Nanobody design against a bacterial dihydrofolate reductase

The starting design was a nanobody that lay across the loops and helices of a bacterial dihydrofolate reductase. All structures and binding outcomes here are computational predictions, and none comes from an experiment.

Target sequence: MTRPPDISLIVAMARNRVIGADNAMPWHLSADLKRFRALTLGKPVLMGRKTHESIGRVLPGRQNIILTRSPDFHAPGCTIVHDLGELATVCSGAPELMVIGGSAVYEALLPRARRLYLTLIDHDYPGDTYFPEFAAADWREISREDVRNDPDFPWPYSYLVLERASPEARCQ

Starting nanobody: EVKLVESGGGLVQPGGSLRLSCAASGSISRFGLVGWYRQTPGKQRDLVADIASSGITNYGDSVKGRFTISRDNTKNTVYLQMNSLKPEDTAVYYCYGSRRFLPAYWGQGTQVTVSS

A model of the two together, with the target as the first chain:
């Protein structure tokens, strides 16, 4: 039996937790695109059907895995799964699976995630799609980078890496 | 694959107006943001304006109140109306369209020169 990958979520969100509006990202942050590529390249990426459709192509250099309930869905160049139990097999022993959205897939995988790679934009955006709420006590910040003066972006933002806290650590 | 082609640049006197257009070879409704940056030789690129699919706009501080961005998804075109132009607005203006998880598309640029 193939060992399942550790599950990580990667997401950029507004201060009010918005991650999307009208099937699109409501901001352009080129530094975050570079970070996203650096963190995901060479790893399997998991997304819902709507996220794949909004991208409009296969993300290069990564195994693109699409979770859908449609038994006859076809996307050339992608791996299709119909339930989460298939992930260990299709990831072929990869140590880390990167969940890239959308909101339903984040919600389904958040309870199983070991890491969150967050980009937090310090500005509220109107939107219709949100990252699921999570308890700060469940997560330990293992790195943080604050950016306040990016000439290509009007708001401050932060890169965070969170790991799931152990039950023993929380009891102390 | 989408190409972006700017037009409407040129020479104009201070206080004048220009309207830039950016024609896309494909649908712009899939872009999260479409908009304009500008660049003066030897300087970094500055945001001029962008507009989200929701219609929400964002303007650079130096152009706020003078420039207006709009988009026409049926014509796959983005417009920048530039009023009360100043010599400081002299730059190459680049159209861009953002993509989810991928680098943005950029036009080749159109020169705007504000000179008496």
């Amino acid at each position: 039996m193939t060992r399942p990958p550790d599950i990580s979520l990667i997401v950029a969100m507004a201060r009010n937790r918005v991650i999307g509006a009208d099937n699109a990202m409501p901001w352009h942050l080129s530094a975050d695109l570079k970070r996203f590529r650096a963190l995901t390249l060479g790893k399997p990426v998991l997304m819902g059907r709507k996220t794949h459709e909004s991208i409009g192509r296969v993300l290069p250099g990564r195994q693109n895995i699409i979770l859908t309930r449609s038994p006859d869905f076809h996307a050339p160049g992608c791996t299709i799964v119909h339930d989460l139990g298939e992930l260990a097999t299709v990831c072929s022993g990869a140590p880390e699976l990167m969940v890239i959205g959308g909101s339903a897939v984040y919600e389904a995988l958040l309870p199983r995630a070991r890491r969150l790679y967050l980009t937090l934009i310090d500005h509220d955006y109107p939107g219709d799609t949100y990252f699921p709420e999570f308890a700060a006590a469940d997560w330990r910040e293992i790195s943080r980078e604050d950016v306040r003066n990016d000439p290509d972006f009007p708001w401050p933002y932060s890169y965070l890496v969170l790991e799931r806290a152990s039950p023993e650590a929380r009891c102390q | 694959e989408v190409k972006l082609v700017e037009s409407g640049g040129g020479l104009v006197q201070p206080g004048g107006s220009l309207r830039l257009s950016c024609a896309a070879s494909g649908s712009i409704s899939r872009f999260g943001l479409v908009g304009w940056y500008r660049q003066t030789p030897g300087k970094q690129r500055d945001l001029v304006a962008d507009i989200a699919s929701s219609g929400i706009t964002n303007y650079g501080d130096s152009v706020k109140g003078r420039f207006t961005i709009s988009r026409d998804n049926t014509k796959n075109t983005v417009y920048l109306q530039m009023n009360s132009l100043k010599p400081e607005d002299t730059a190459v203006y680049y159209c861009y369209g953002s993509r989810r998880f991928l680098p943005a598309y950029w036009g080749q640029g159109t020169q705007v020169t504000v000179s008496s």

Residues are numbered sequentially along each chain, without an antibody numbering scheme. In CDR3, F101 sat among the target's hydrophobic M25, F36, I55, L59 and I100, with L102 beside it against target R57 and L59. The nanobody's L33, Y96 and S98 met the target's P26–H28 loop. Farther out, its I56 rested on target P126, and framework Y37 hydrogen-bonded to the backbone of target D152. Edits always refer to the nanobody, and each mutant was compared with the parent sequence, meaning the best design up to that point.

1. Y96W/F101W enlarged two aromatics: Y96, which lay against target H28, and F101, in the hydrophobic pocket. Predicted binding was much weaker, and no reliable pose emerged. Tryptophan may be too bulky for one or both sites.

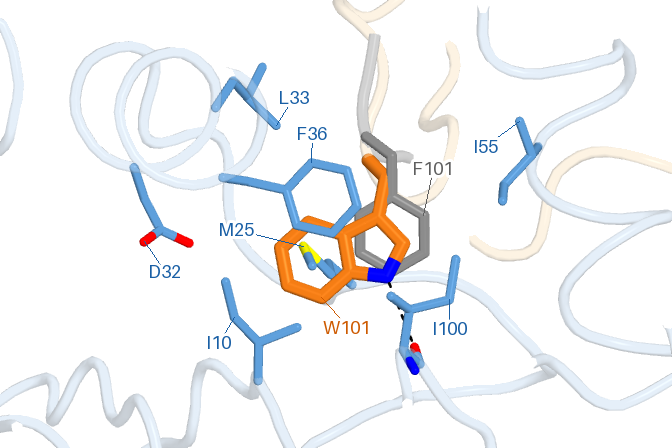
F101W among target M25, F36, I55 and I100, with the old side chain gray, the new one orange and the target's residues blue. Here and below, any dashes link polar atoms that lie close in one sampled model; a bond that most other predictions lack is treated as absent in the text.

2. L33Y/R99Y replaced a CDR1 leucine that touched target P26, W27 and H28, and a CDR3 arginine close to the like-charged target R57. The mutant was predicted to bind far worse and could not be placed with confidence. Any relief of charge repulsion was apparently outweighed, perhaps by a poor fit of the rings.

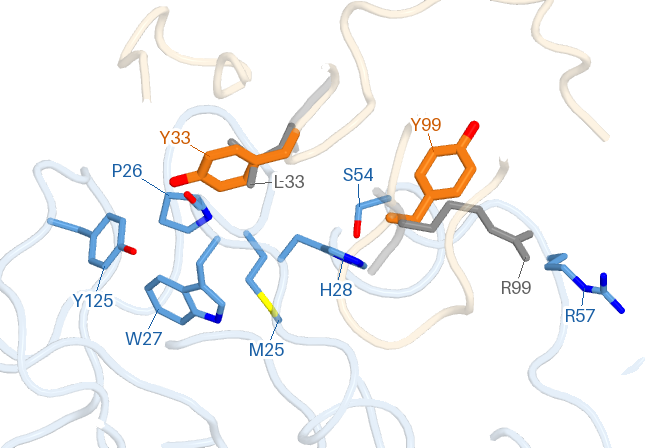
L33Y/R99Y laid onto the parent's pose, near target P26, W27, H28 and R57.

3. S54A/F101L removed a CDR2 hydroxyl that only grazed target D22 and exchanged the pocket phenylalanine for leucine. This was predicted to weaken binding, and the pose was uncertain. Leucine keeps the hydrophobic character but probably fills the pocket less well than a ring.

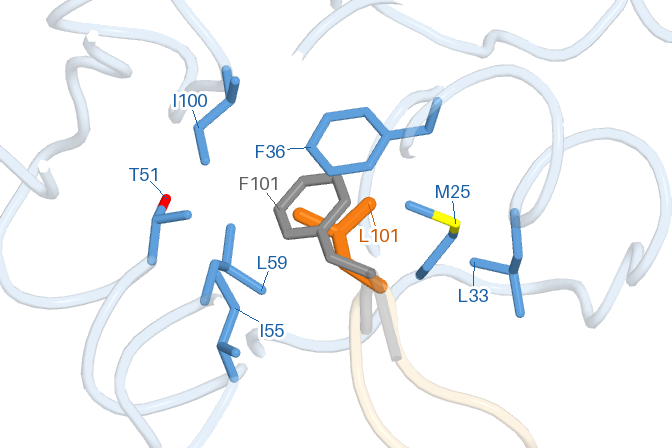
F101L with target M25, F36, I55, L59 and I100.

4. S98L/F101V enlarged the serine against target H28 and put a short, branched side chain in place of F101. Predicted binding came out far weaker, with no dependable placement. Valine would likely leave much of the pocket empty, although L98 may have contributed.

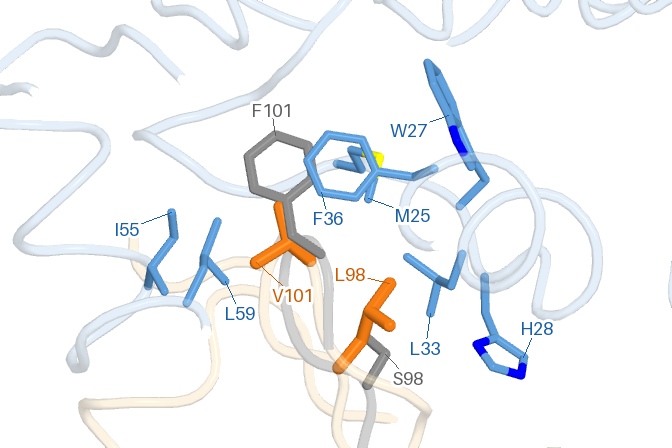
S98L/F101V with target W27, H28, M25, F36 and I55.

5. R99L/R100M made both CDR3 arginines hydrophobic. R99 had been near target R57, while R100 brushed target I19, N23, M25, T51, S54 and I55. The pair was predicted to weaken binding greatly, and the complex was poorly defined. Those light contacts hardly explain it, though methionine cannot offer arginine's hydrogen bonds to such partly polar surroundings.

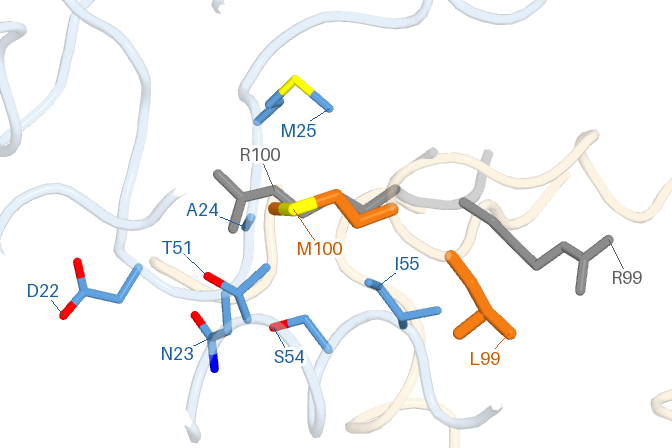
R99L/R100M near target N23, M25, T51, S54 and I55.

6. L33T/R99Y put a smaller, polar residue where leucine met target P26–H28, and again replaced the arginine near target R57. The mutant was predicted to bind much worse, without a trustworthy pose. Threonine may cover the loop poorly, but R99Y was shared with mutant 2 and could account for both results.

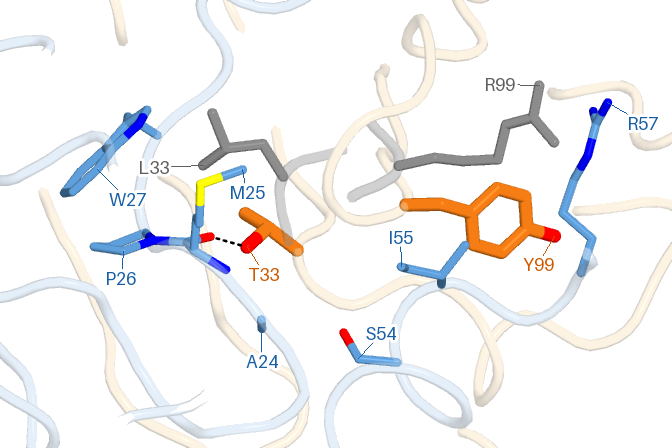
L33T/R99Y with target P26, W27 and R57.

7. L33F/N58S placed a ring at the same P26–H28 contact and shortened a CDR2 asparagine that just reached target P154. Predicted binding was far weaker, and the nanobody found no convincing position. With R99 intact and N58 so peripheral, I would suspect that this loop suits leucine's shape better than a ring.

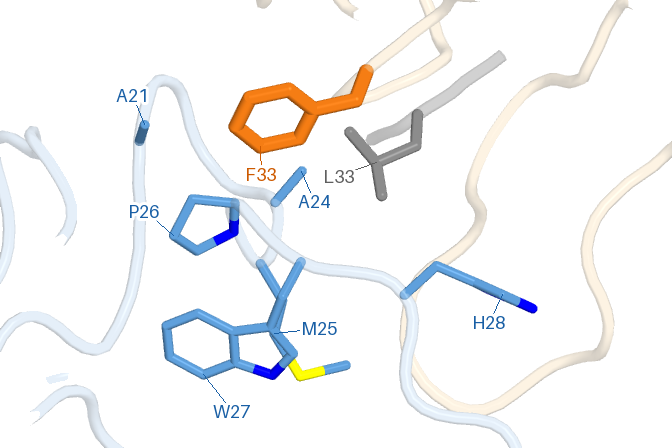
L33F beside target P26, W27 and H28.

8. F31L/F101Y changed a CDR1 residue with no steady target contact and added a hydroxyl to the pocket phenylalanine. Predicted binding was stronger, and this became the parent sequence. Y101 kept all of phenylalanine's partners and gained a hydrogen bond to the backbone of target I100. Nearby, the nanobody's R100 settled against target A24 and its L102 against target I55. Tyrosine plausibly fills the same space while satisfying a polar group within it. L31 still made no steady contact, but an indirect contribution cannot be excluded.

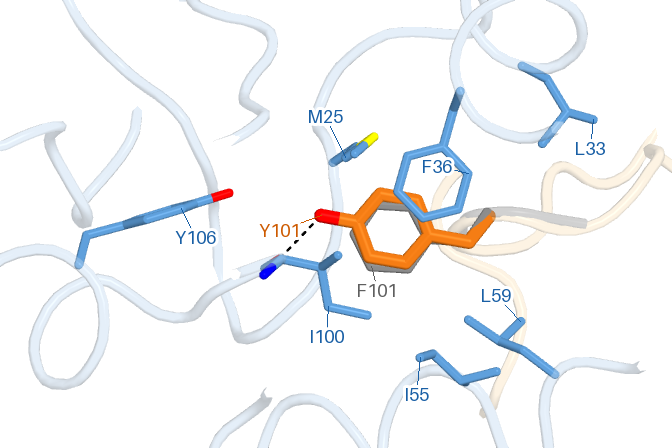
F101Y with target M25, F36, I55, L59 and I100.

9. S53R/R100S introduced arginine at a serine that skimmed target D22, and shortened R100, which now touched target A24 and I55 and hydrogen-bonded to target S54. These edits were predicted to weaken binding sharply, leaving no reliable pose. Serine is probably too short to span R100's partners, and R53 evidently could not compensate.

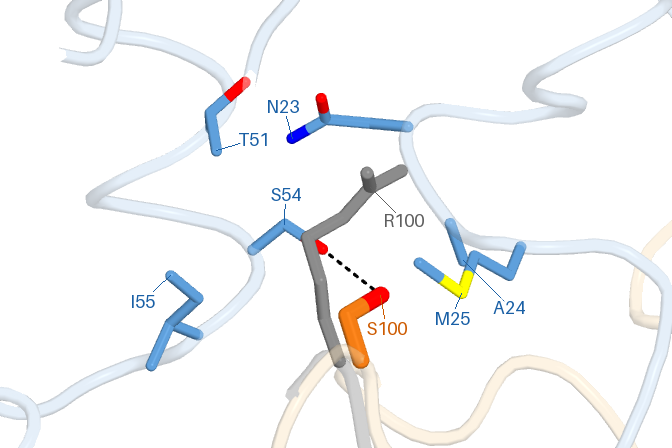
R100S near target A24, S54 and I55.

10. Y101W/L102I altered the pocket tyrosine and the leucine lying on target I55, R57 and L59. The mutant was predicted to bind far worse, and its placement was unresolved. Tryptophan lacks the hydroxyl and, as in mutant 1, may be too broad. Isoleucine's branching near the backbone could also have disturbed the loop.

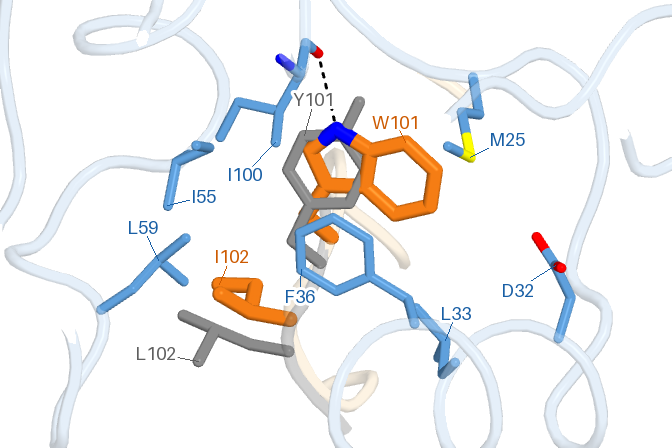
Y101W/L102I with target M25, F36, I55, L59 and I100.

11. A52L/S54G enlarged a CDR2 alanine with no steady contact and removed the serine side chain that by now rested on target D22. The mutant was predicted to bind better and was carried forward as the parent sequence. L52 reached target A21 and P26, and the G54 backbone hydrogen-bonded to target D22. The nanobody's R100 gained target M25, while its S98 drew away from target H28. Leucine likely covers an unused nonpolar patch and glycine may let the backbone approach, but their effects were not separated.

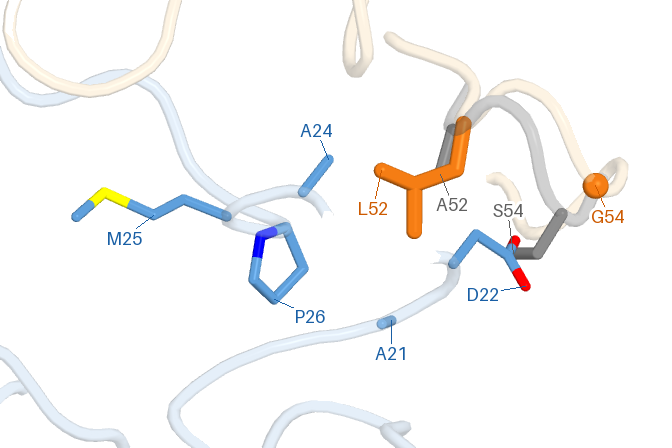
A52L/S54G with target A21, D22 and P26.

12. R100K/L102K put lysines in place of R100, which contacted target A24, M25, S54 and I55, and L102, on target I55, R57 and L59. Predicted binding was much weaker. K100 touched target M25 and T51 but lost the hydrogen bond to target S54, suggesting that charge alone cannot replace arginine. K102 kept only target R57, where it probably met repulsion. The nanobody's A104 picked up target H28, but Y96 left that residue and Y37 lost its bond to target D152.

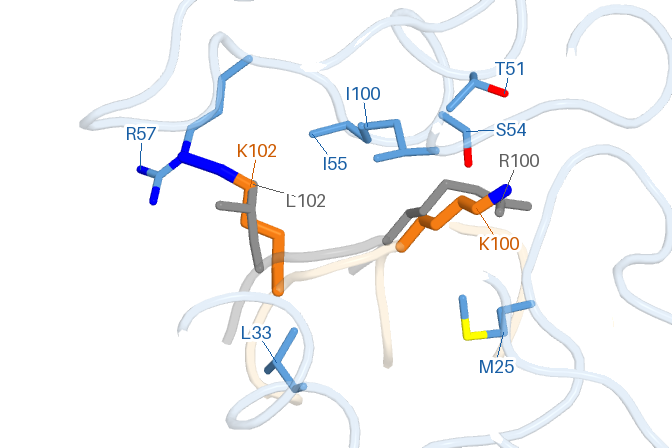
R100K/L102K with target M25, T51, S54, I55 and R57.

13. G32E/G55R gave charged side chains to glycines that lightly touched target A24 and D22, respectively. The combination was predicted to bind far worse. Yet E32 contacted target A24 and hydrogen-bonded to target S54, R55 formed a salt bridge with target D22, and further contacts appeared elsewhere. The nanobody did lose the G54 bond to target D22 and the Y96 contact with target H28. The contacts alone do not explain so large a drop; the loops may need glycine's small size or flexibility.

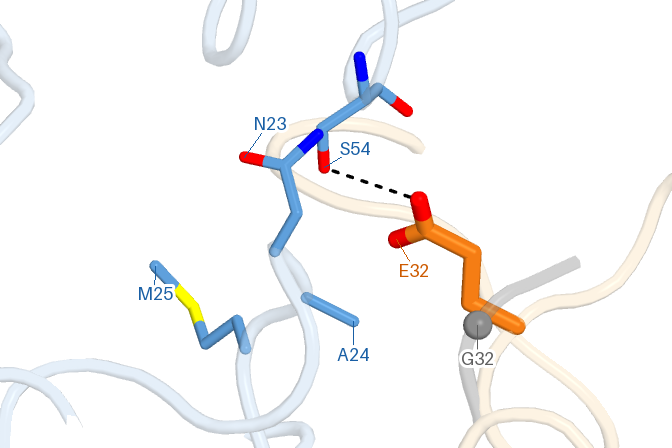
G32E near target N23, A24, M25 and S54.

14. I56F/Y101K changed the isoleucine on target P126 and the tyrosine in the pocket. This was predicted to weaken binding severely. F56 stayed on target P126, but K101 retained only target F36 and I55 and lost the backbone hydrogen bond. Neighboring R100 also let go of target A24, M25 and S54. Placing a charge in the hydrophobic pocket seems the likelier cause.

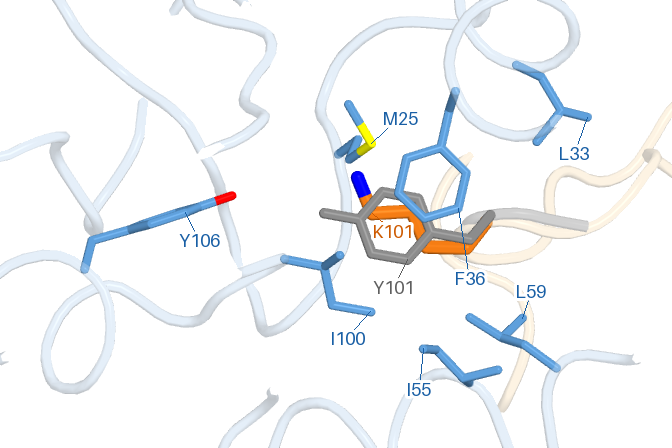
Y101K with target M25, F36, I55, L59 and I100.

15. S53N/S98M lengthened two serines, the first grazing target D22 and the second target W27 and H28. Predicted binding was essentially unchanged, so the parent sequence was kept. N53 remained marginal, while M98 lay against target H28. R99 moved from target R57 to I55, and R100 added hydrogen bonds to the backbone of target A24 and S54, but Y101 lost target L59. The gains and losses may have cancelled.

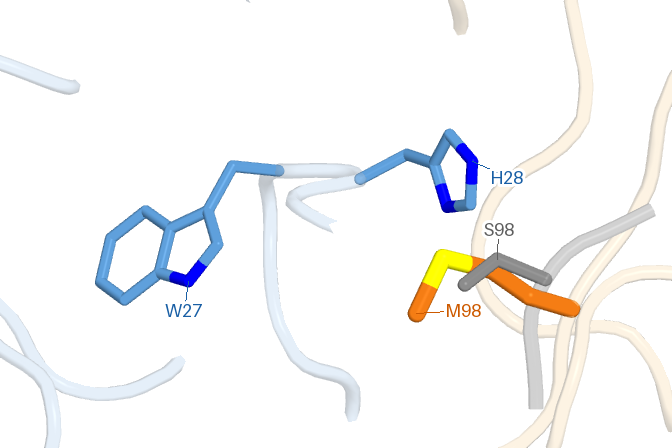
S98M beside target W27 and H28.

The best design overall was mutant 11, carrying F31L/A52L/S54G/F101Y. It was predicted to bind far better than the starting nanobody, with moderate confidence in the modelled interface.

Final nanobody: EVKLVESGGGLVQPGGSLRLSCAASGSISRLGLVGWYRQTPGKQRDLVADILSGGITNYGDSVKGRFTISRDNTKNTVYLQMNSLKPEDTAVYYCYGSRRYLPAYWGQGTQVTVSS

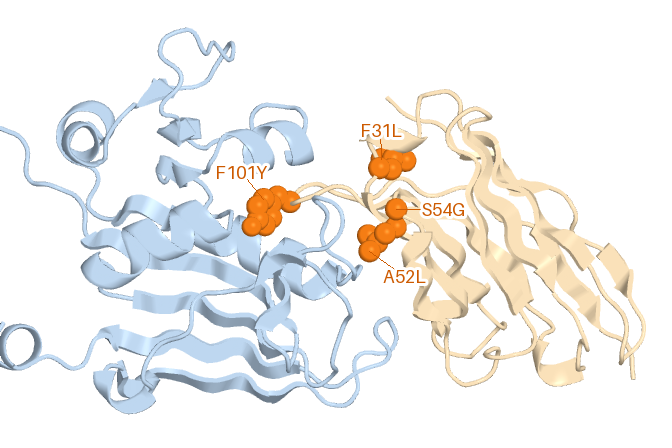
The whole final complex, with the target pale blue, the nanobody pale orange and the side chains that differ from the start as orange spheres.

For this target, the predictions favor a six-membered aromatic ring at nanobody position 101, ideally tyrosine, filling the target's M25, F36, I55, L59 and I100 pocket and bonding to the I100 backbone. Beside it they favor arginine at 100, reaching target S54, and leucine at 102, covering target I55 and L59. The target's A21–W27 loop appears to suit leucines at 33 and 52, with glycine at 54 next to target D22. Support comes from the nanobody's Y96 on target H28, I56 on P126 and P103 on L33. Its framework adds Q44 on target P151, L47 on P154, and a Y37 hydrogen bond and R45 salt bridge to D152.

The predictions argue against tryptophan, aliphatic residues or lysine at 101, lysine at 102 near target R57, replacing R100 or the nanobody's L33, and charging glycines 32 and 55 together. Mutants that swapped R99 for tyrosine or leucine also fared poorly, despite its like-charged neighbor. Because all edits came in pairs, these preferences for individual positions remain inferences.